Student: The target is a DUF4142 domain-containing protein from Bacteroidota.

Target sequence: MKSILATLFLCACYFFPQAQSSLKIDRSNYYKIIASENLESINTQIEFVKNSGEKYKEAFEGALMMKKAGLLKGAPNKLKEFKAGRQKLEDILAKTQDNAELRFLRLIIQENAPKILGYHKELEEDHKYIVTNFKTIPEATQQAIRDYSKSSKILSLSDF

Starting minibinder: MNEVLRKVFEEEPELRSALDFVLYVFEMNFAGEPPPDDVLEKMSKEEAIDMAEYYLEFIKEEGYEDFDKENNELVKKLIRRLKEA

Co-folded model of the target and the binder:
Amino acid sequence: MKSILATLFLCACYFFPQAQSSLKIDRSNYYKIIASENLESINTQIEFVKNSGEKYKEAFEGALMMKKAGLLKGAPNKLKEFKAGRQKLEDILAKTQDNAELRFLRLIIQENAPKILGYHKELEEDHKYIVTNFKTIPEATQQAIRDYSKSSKILSLSDF
Amino acid sequence: MNEVLRKVFEEEPELRSALDFVLYVFEMNFAGEPPPDDVLEKMSKEEAIDMAEYYLEFIKEEGYEDFDKENNELVKKLIRRLKEA
């Protein structure tokens, strides 16, 4: 018993960094969490995304951070998190304009952000791009877009 | 940084956060980009007062007064502290 536990512990520690860095984001789970009003689930998903092997993971992190900001107390905490999340998402979008999923991340945030924050200027552009490029988007993300479109004022199920 | 701004912010850090919010709201709404990182370093006391007063009129005119009433009071306090200095 003692030696088995020691062996498993040593093996797990030895491989933790590599396994974490190769993990991808489960899109179905991601979009469920970002749609939630659950701060604990969002915080947990932020940490998973930060340690994931996902290409453009900073964009997914940034979108979660901006959603998290709406759940924090007090304007200083809200602004700090929103600014940091926006920077992460927009930095990736500046590098990669040809990614419909990242534009969908921005659209989700911009449609739902308080208007006072002024973060709503790309809604029409991103809507058009997502519709035009829908068939190139992975199936799990296509389903998330359809699910989101059920309650969106920007996206419509008839667009897809 | 302007010495009056520095002293006020050292005494009451939440007043800096209130001004940060004021500037962010302004730049995002009118320029579509966040303010430069060094905006507070180059800002005079008078500019800070003007921006804070503009913010209070902006939220009244646009109907945002209920977004964060506690922060609105911090913005009013900031204006008073800066005018008294």
């Amino acid at each position: 018993m003692k030696s088995i536990l020691a062996t498993l512990f040593l093996c797990a520690c030895y491989f933790f960094p590599q396994a974490q860095s190769s993990l991808k984001i489960d899109r179905s789970n991601y979009y469920k969490i970002i749609a939630s009003e659950n701060l604990e689930s969002i915080n947990t998903q932020i940490e998973f995304v930060k340690n994931s092997g996902e290409k453009y993971k900073e964009a997914f992190e940034g979108a979660l951070m901006m959603k998290k900001a709406g759940l924090l107390k007090g304007a200083p905490n809200k602004l700090k998190e929103f600014k940091a999340g926006r920077q992460k998402l927009e930095d990736i979008l500046a590098k990669t304009q040809d990614n419909a999923e990242l534009r969908f991340l921005r659209l989700i945030i911009q449609e739902n952000a308080p208007k006072i924050l002024g973060y709503h200027k790309e809604l029409e552009e991103d809507h058009k791009y997502i519709v035009t490029n829908f068939k190139t988007i992975p199936e799990a993300t296509q389903q998330a877009i359809r699910d989101y479109s059920k309650s969106s004022k920007i996206l419509s199920l008839s667009d897809f | 940084m302007n010495e009056v701004l520095r002293k006020v912010f050292e005494e009451e850090p939440e007043l800096r956060s209130a001004l940060d919010f004021v500037l962010y709201v302004f730049e995002m709404n009118f320029a579509g980009e966040p303010p430069p990182d060094d905006v507070l370093e180059k800002m005079s006391k008078e500019e800070a007062i003007d921006m804070a007063e503009y913010y209070l009129e902006f939220i009244k005119e646009e109907g945002y007064e209920d977004f964060d009433k506690e922060n609105n009071e911090l913005v009013k306090k900031l204006i008073r502290r800066l005018k008294e200095a």

Tutor: All structures and binding outcomes here are computed, not measured.

Student: The first candidate combines p.Glu33Ala and p.Tyr55Phe. The binder's Glu33 grazes target Arg86, and its Tyr55 grazes target Ile116. Is it predicted to bind less well than the starting design?

Tutor: No, just as well, so the starting design remains our template. Both contacts stay marginal, and binder Phe21 gains one with Ile116. Neither the lost charge nor the lost hydroxyl seems essential.

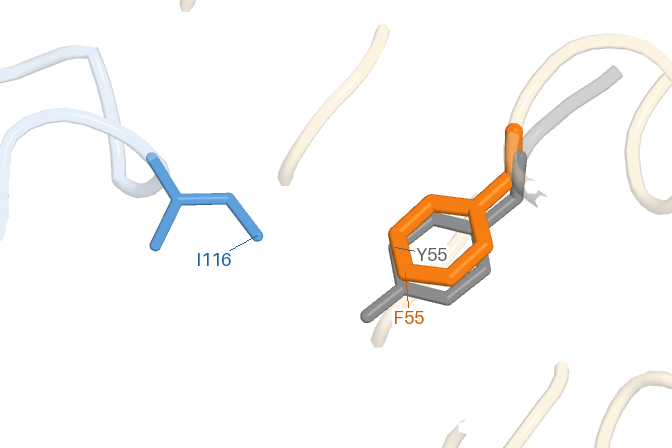
p.Tyr55Phe near target Ile116, with the old side chain gray, the new one orange and the target blue. Each close-up shows one of several predicted models, with close polar atoms joined by dashes; the text counts only contacts that most of the models share.

Student: Binder Ser17, in helix 2, rests against target Pro76. Would p.Ser17Asp bind less well than the template?

Tutor: No, it is predicted to bind better and becomes the template. Asp17 still meets Pro76, so the contacts don't explain the gain. A negative charge may suit this lysine-rich surface.

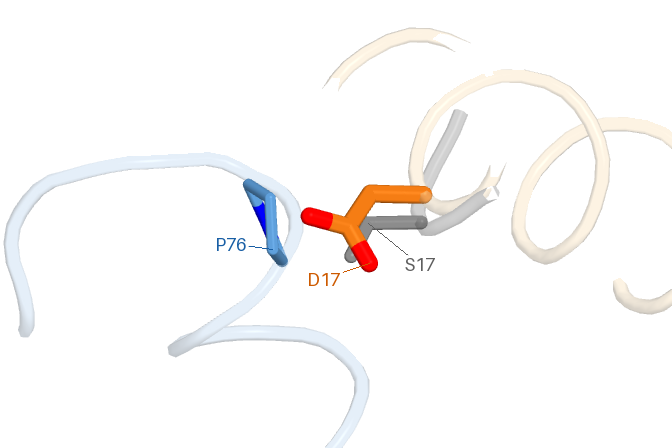
p.Ser17Asp beside target Pro76.

Student: Binder Val25 leans on target Ile116, while Pro34 and Asn71 brush target Arg86 and Ala75, respectively. Are p.Val25Pro, p.Pro34Ser and p.Asn71Trp together an improvement or a regression?

Tutor: A large predicted regression, with no reliable placement on the target. Proline could disrupt helix 2, but no single replacement can be blamed.

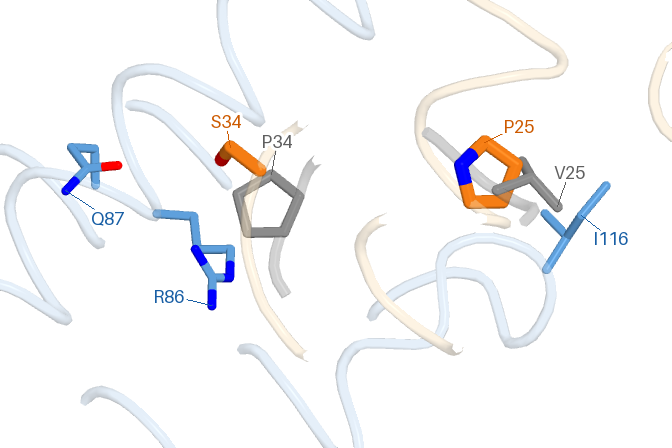
p.Val25Pro and p.Pro34Ser laid onto the template's pose, with target Arg86, Gln87 and Ile116.

Student: Binder Phe21 nestles against target Leu79 and Leu117. Does p.Phe21Tyr weaken the interaction?

Tutor: Yes, sharply in the prediction, and the binding position becomes uncertain. Tyrosine adds only a hydroxyl, but burying it among leucines probably costs contact with water without supplying a hydrogen-bond partner.

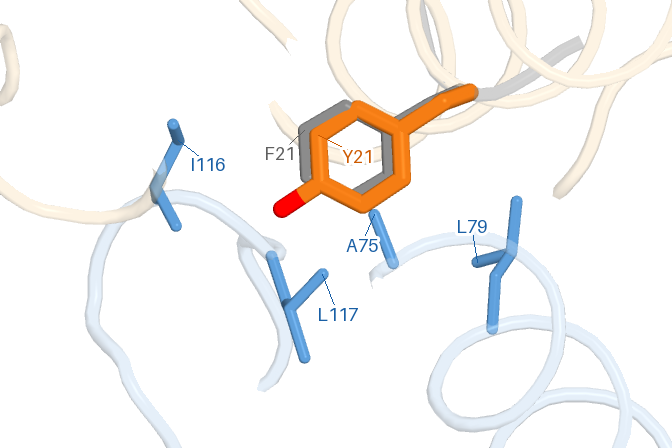
p.Phe21Tyr among target Ala75, Leu79, Ile116 and Leu117.

Student: Binder Asp20 only skims target Leu79. Suppose I say p.Asp20Gln would impair recognition. True?

Tutor: True, predicted recognition suffers, and no dependable pose emerges. So faint a contact hardly explains it; losing a negative charge near a basic surface might.

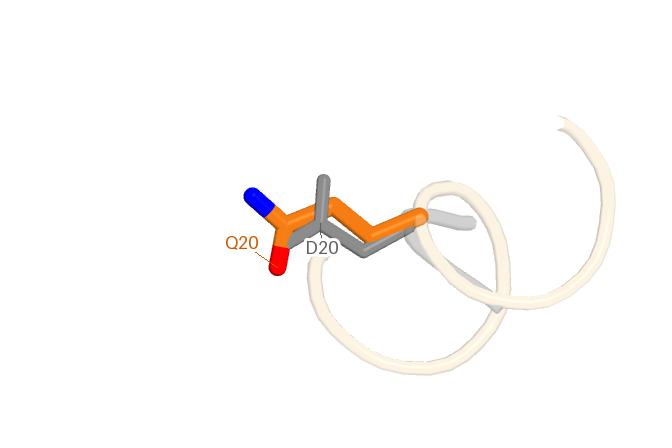
p.Asp20Gln, with no target residue close enough to draw.

Student: Binder Asn29 hydrogen-bonds to the backbone of target Ile116, and its own backbone bonds to target Lys121. Binder Gly32 lightly touches Arg86 and Lys121. Does p.Asn29Trp with p.Gly32Trp bind less well?

Tutor: Yes, far less well by prediction, with no convincing docking. The bulky rings may crowd the target's loop and displace those bonds, though their effects can't be separated.

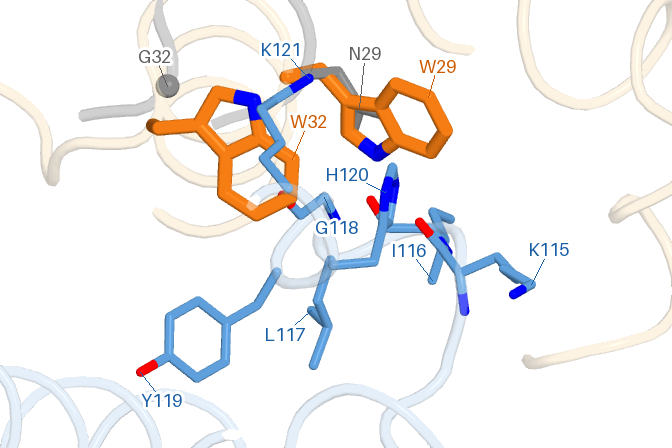
p.Asn29Trp and p.Gly32Trp laid onto the template's pose, with target Lys115 through Lys121.

Student: Phe67, in a binder loop, lies against target Pro114 and Ile116. Would p.Phe67Asp bind less well?

Tutor: Yes, predicted binding drops and the pose is unreliable. A small, charged side chain is probably a poor substitute for a ring covering that nonpolar patch.

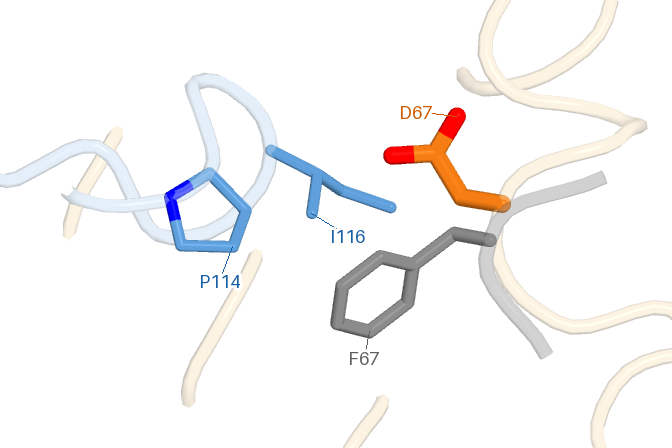
p.Phe67Asp near target Pro114 and Ile116.

Student: Back to binder Asn29, with its bonds to target Ile116 and Lys121. Is p.Asn29Lys alone an improvement or a regression?

Tutor: A large predicted regression, again without a trustworthy pose. Like tryptophan, lysine lacks the short amide that seems to fit the target's backbone, and nearby Lys115 and Lys121 may repel it.

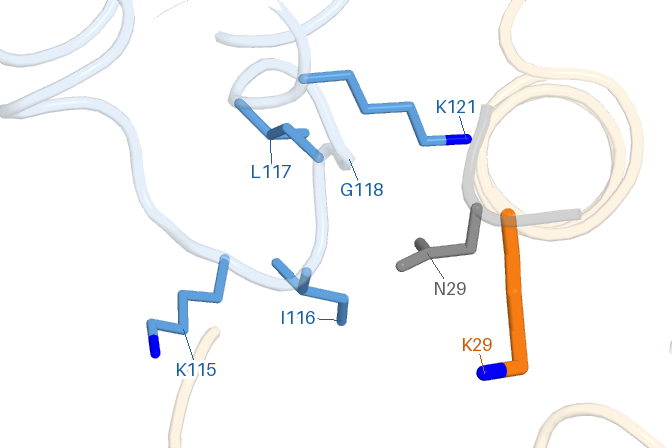
p.Asn29Lys with target Lys115, Ile116, Leu117, Gly118 and Lys121.

Student: Binder Phe26, in helix 2, has no lasting contact with the target. Does p.Phe26Met weaken the interaction?

Tutor: No, the predicted interaction tightens greatly, making this the template. Met26 has no lasting contact either, so the interface offers no explanation. Perhaps flexible methionine helps the helix settle within the binder.

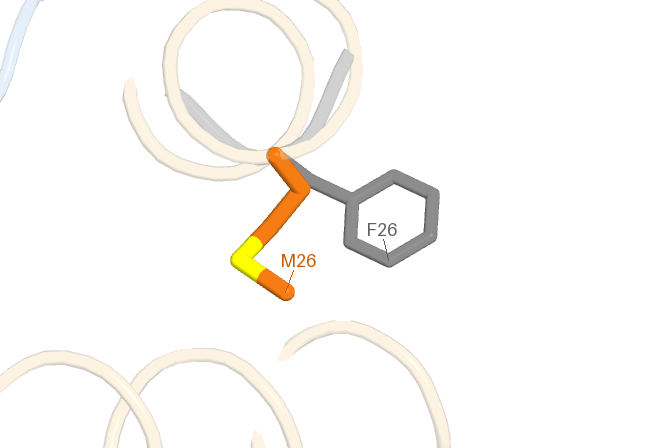
p.Phe26Met, with no target residue within drawing range.

Student: Binder Tyr24 sits against target Leu79, Phe82 and Lys83, while Glu27 and Ala31 make no regular contact. Combining p.Tyr24Trp, p.Glu27Tyr and p.Ala31Arg would impair recognition. True?

Tutor: Not true; predicted recognition improves, and all three enter the template. Trp24 keeps those neighbors, reaches target Arg86 and Leu117, and hydrogen-bonds to Leu117's backbone. Binder Phe21 adds contacts with Ala75 and Ile116, and binder Asp68 bonds to Ala75's backbone. Tyr27 and Arg31 still don't engage the target. The larger ring plausibly helps, but its effect isn't isolated.

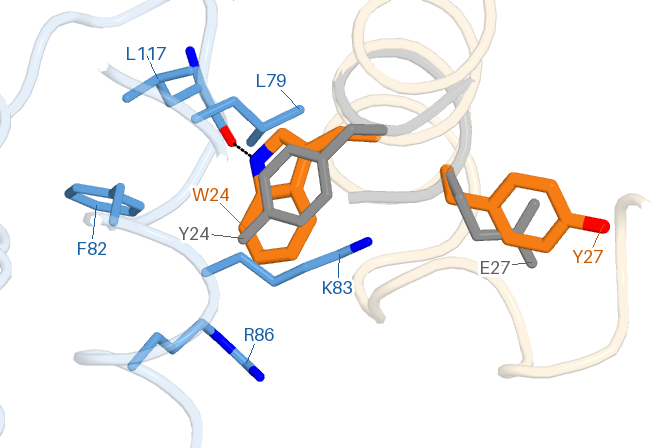
p.Tyr24Trp and p.Glu27Tyr with target Leu79, Phe82, Lys83, Arg86 and Leu117.

Student: Binder Leu23 has no consistent partner on the target. Is p.Leu23Ala expected to bind less well?

Tutor: No, just as well, and the template stands. Ala23 has no partner either, though binder Asp20 gains a salt bridge with target Lys83. Leucine's bulk seems dispensable here.

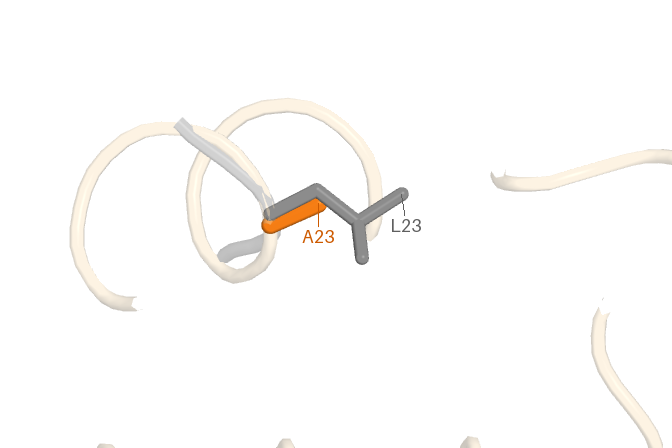
p.Leu23Ala, with no target residue near enough to show.

Student: Would p.Asp20Glu, at the binder position skimming target Leu79, bind less well?

Tutor: No, about as well by prediction, so Asp20 stays. Glu20 also just skims Leu79. Since similarly sized glutamine fares worse, on an earlier template, charge probably matters more than length.

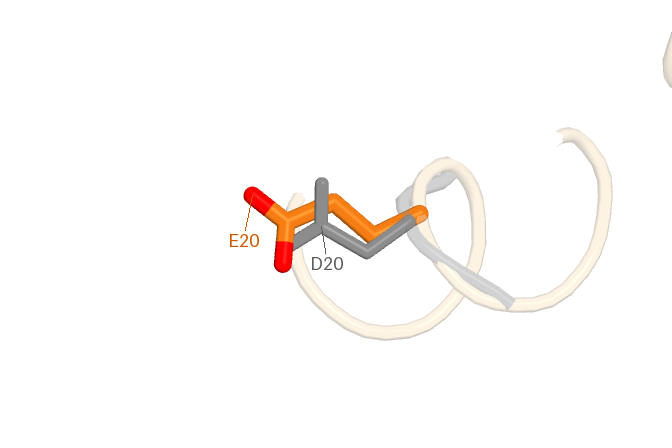
p.Asp20Glu, with no target residue close enough to appear.

Student: Binder Asn71, in helix 4, now rests on target Ala75. Is p.Asn71Leu an improvement or a regression?

Tutor: Neither; it is predicted to perform on par and isn't kept. Leu71 retains the contact, while binder Phe21 loses Ile116. This spot apparently accepts a polar or nonpolar residue of this size.

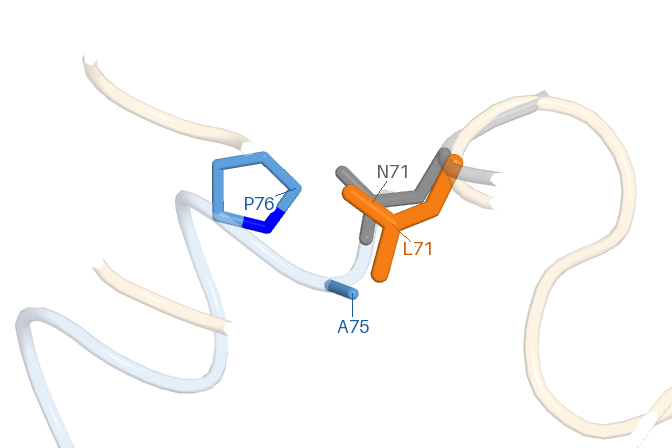
p.Asn71Leu beside target Ala75 and Pro76.

Student: Binder Trp24 touches target Leu79, Phe82, Lys83, Arg86 and Leu117, bonding to Leu117's backbone. Binder Tyr54 makes no steady contact. Does p.Trp24Asp with p.Tyr54Arg weaken the interaction?

Tutor: No, the predicted interaction tightens, and both join the template. Asp24 gives up Phe82 and Leu117, keeps Leu79 and Lys83, and forms a salt bridge with Arg86. Binder Asn29 regains its backbone bond to Lys121, while Phe21 loses Ala75 and Ile116, and Pro34 loses Arg86. Charge pairing may outweigh the lost ring, though Arg54 could contribute without any steady contact.

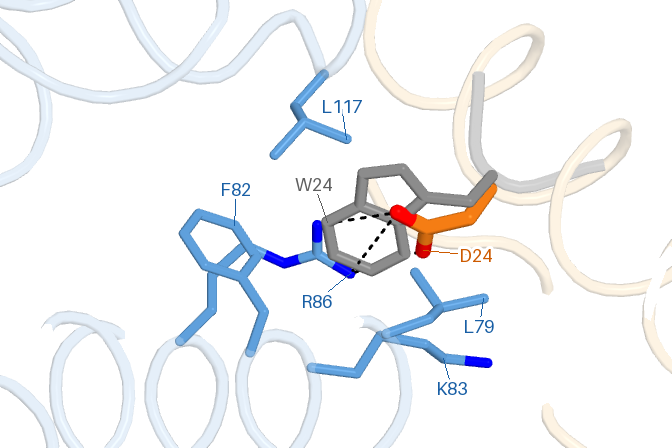
p.Trp24Asp with target Leu79, Phe82, Lys83, Arg86 and Leu117.

Student: Binder Tyr64 lies along target Lys115 and Ile116, and binder Phe67 covers Pro114 and Ile116. Pairing p.Tyr64Arg with p.Phe67Tyr would impair recognition. True?

Tutor: True, predicted recognition is much poorer. Arg64 keeps Ile116 but loses Lys115, Tyr67 keeps phenylalanine's partners, and binder Ile59 now meets Ile116. Repulsion from Lys115 or a hydroxyl on the nonpolar patch could be responsible.

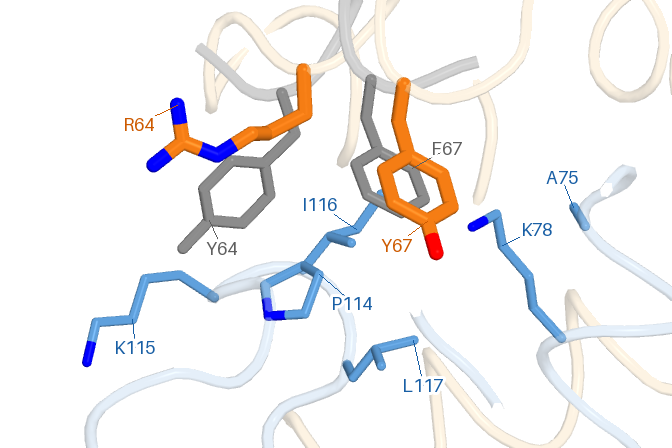
p.Tyr64Arg and p.Phe67Tyr with target Ala75, Lys78 and Pro114 through Leu117.

Student: Which design is best overall?

Tutor: The template carrying p.Ser17Asp, p.Tyr24Asp, p.Phe26Met, p.Glu27Tyr, p.Ala31Arg and p.Tyr54Arg relative to the start. It is predicted to bind far better than the starting design, with a confidently modelled interface.

Final sequence: MNEVLRKVFEEEPELRDALDFVLDVMYMNFRGEPPPDDVLEKMSKEEAIDMAERYLEFIKEEGYEDFDKENNELVKKLIRRLKEA

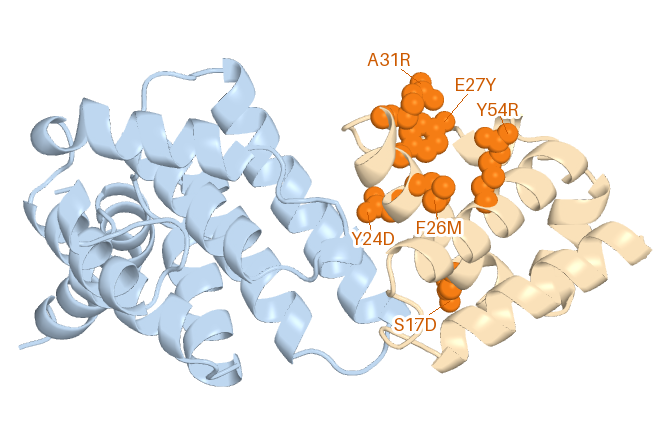
The final complex, with the target pale blue, the binder pale orange and side chains differing from the start as orange spheres.

Student: What does this target want from a binder?

Tutor: The predictions favor nonpolar cover for its Leu79, Pro114, Ile116 and Leu117, supplied by binder Phe21, Val25 and Phe67, with Tyr64 along Lys115. They favor the short amide of binder Asn29 against the backbone of Ile116. Binder Met28 also lies against target Arg86, Gly118 and Tyr119, though no candidate varies it.

Around this core, they favor acidic side chains at binder positions 17 and 20. Position 24 accommodates either a large ring or an aspartate paired with target Arg86, and the best design has aspartate. Methionine is favored at 26, apparently indirectly.

They argue against a hydroxyl on binder Phe21, lysine at 29, aspartate at 67 and removing the charge at 20. Proline at 25, tryptophans at 29 and 32, and arginine at 64 with tyrosine at 67 are also suspect, though each appears only in combination.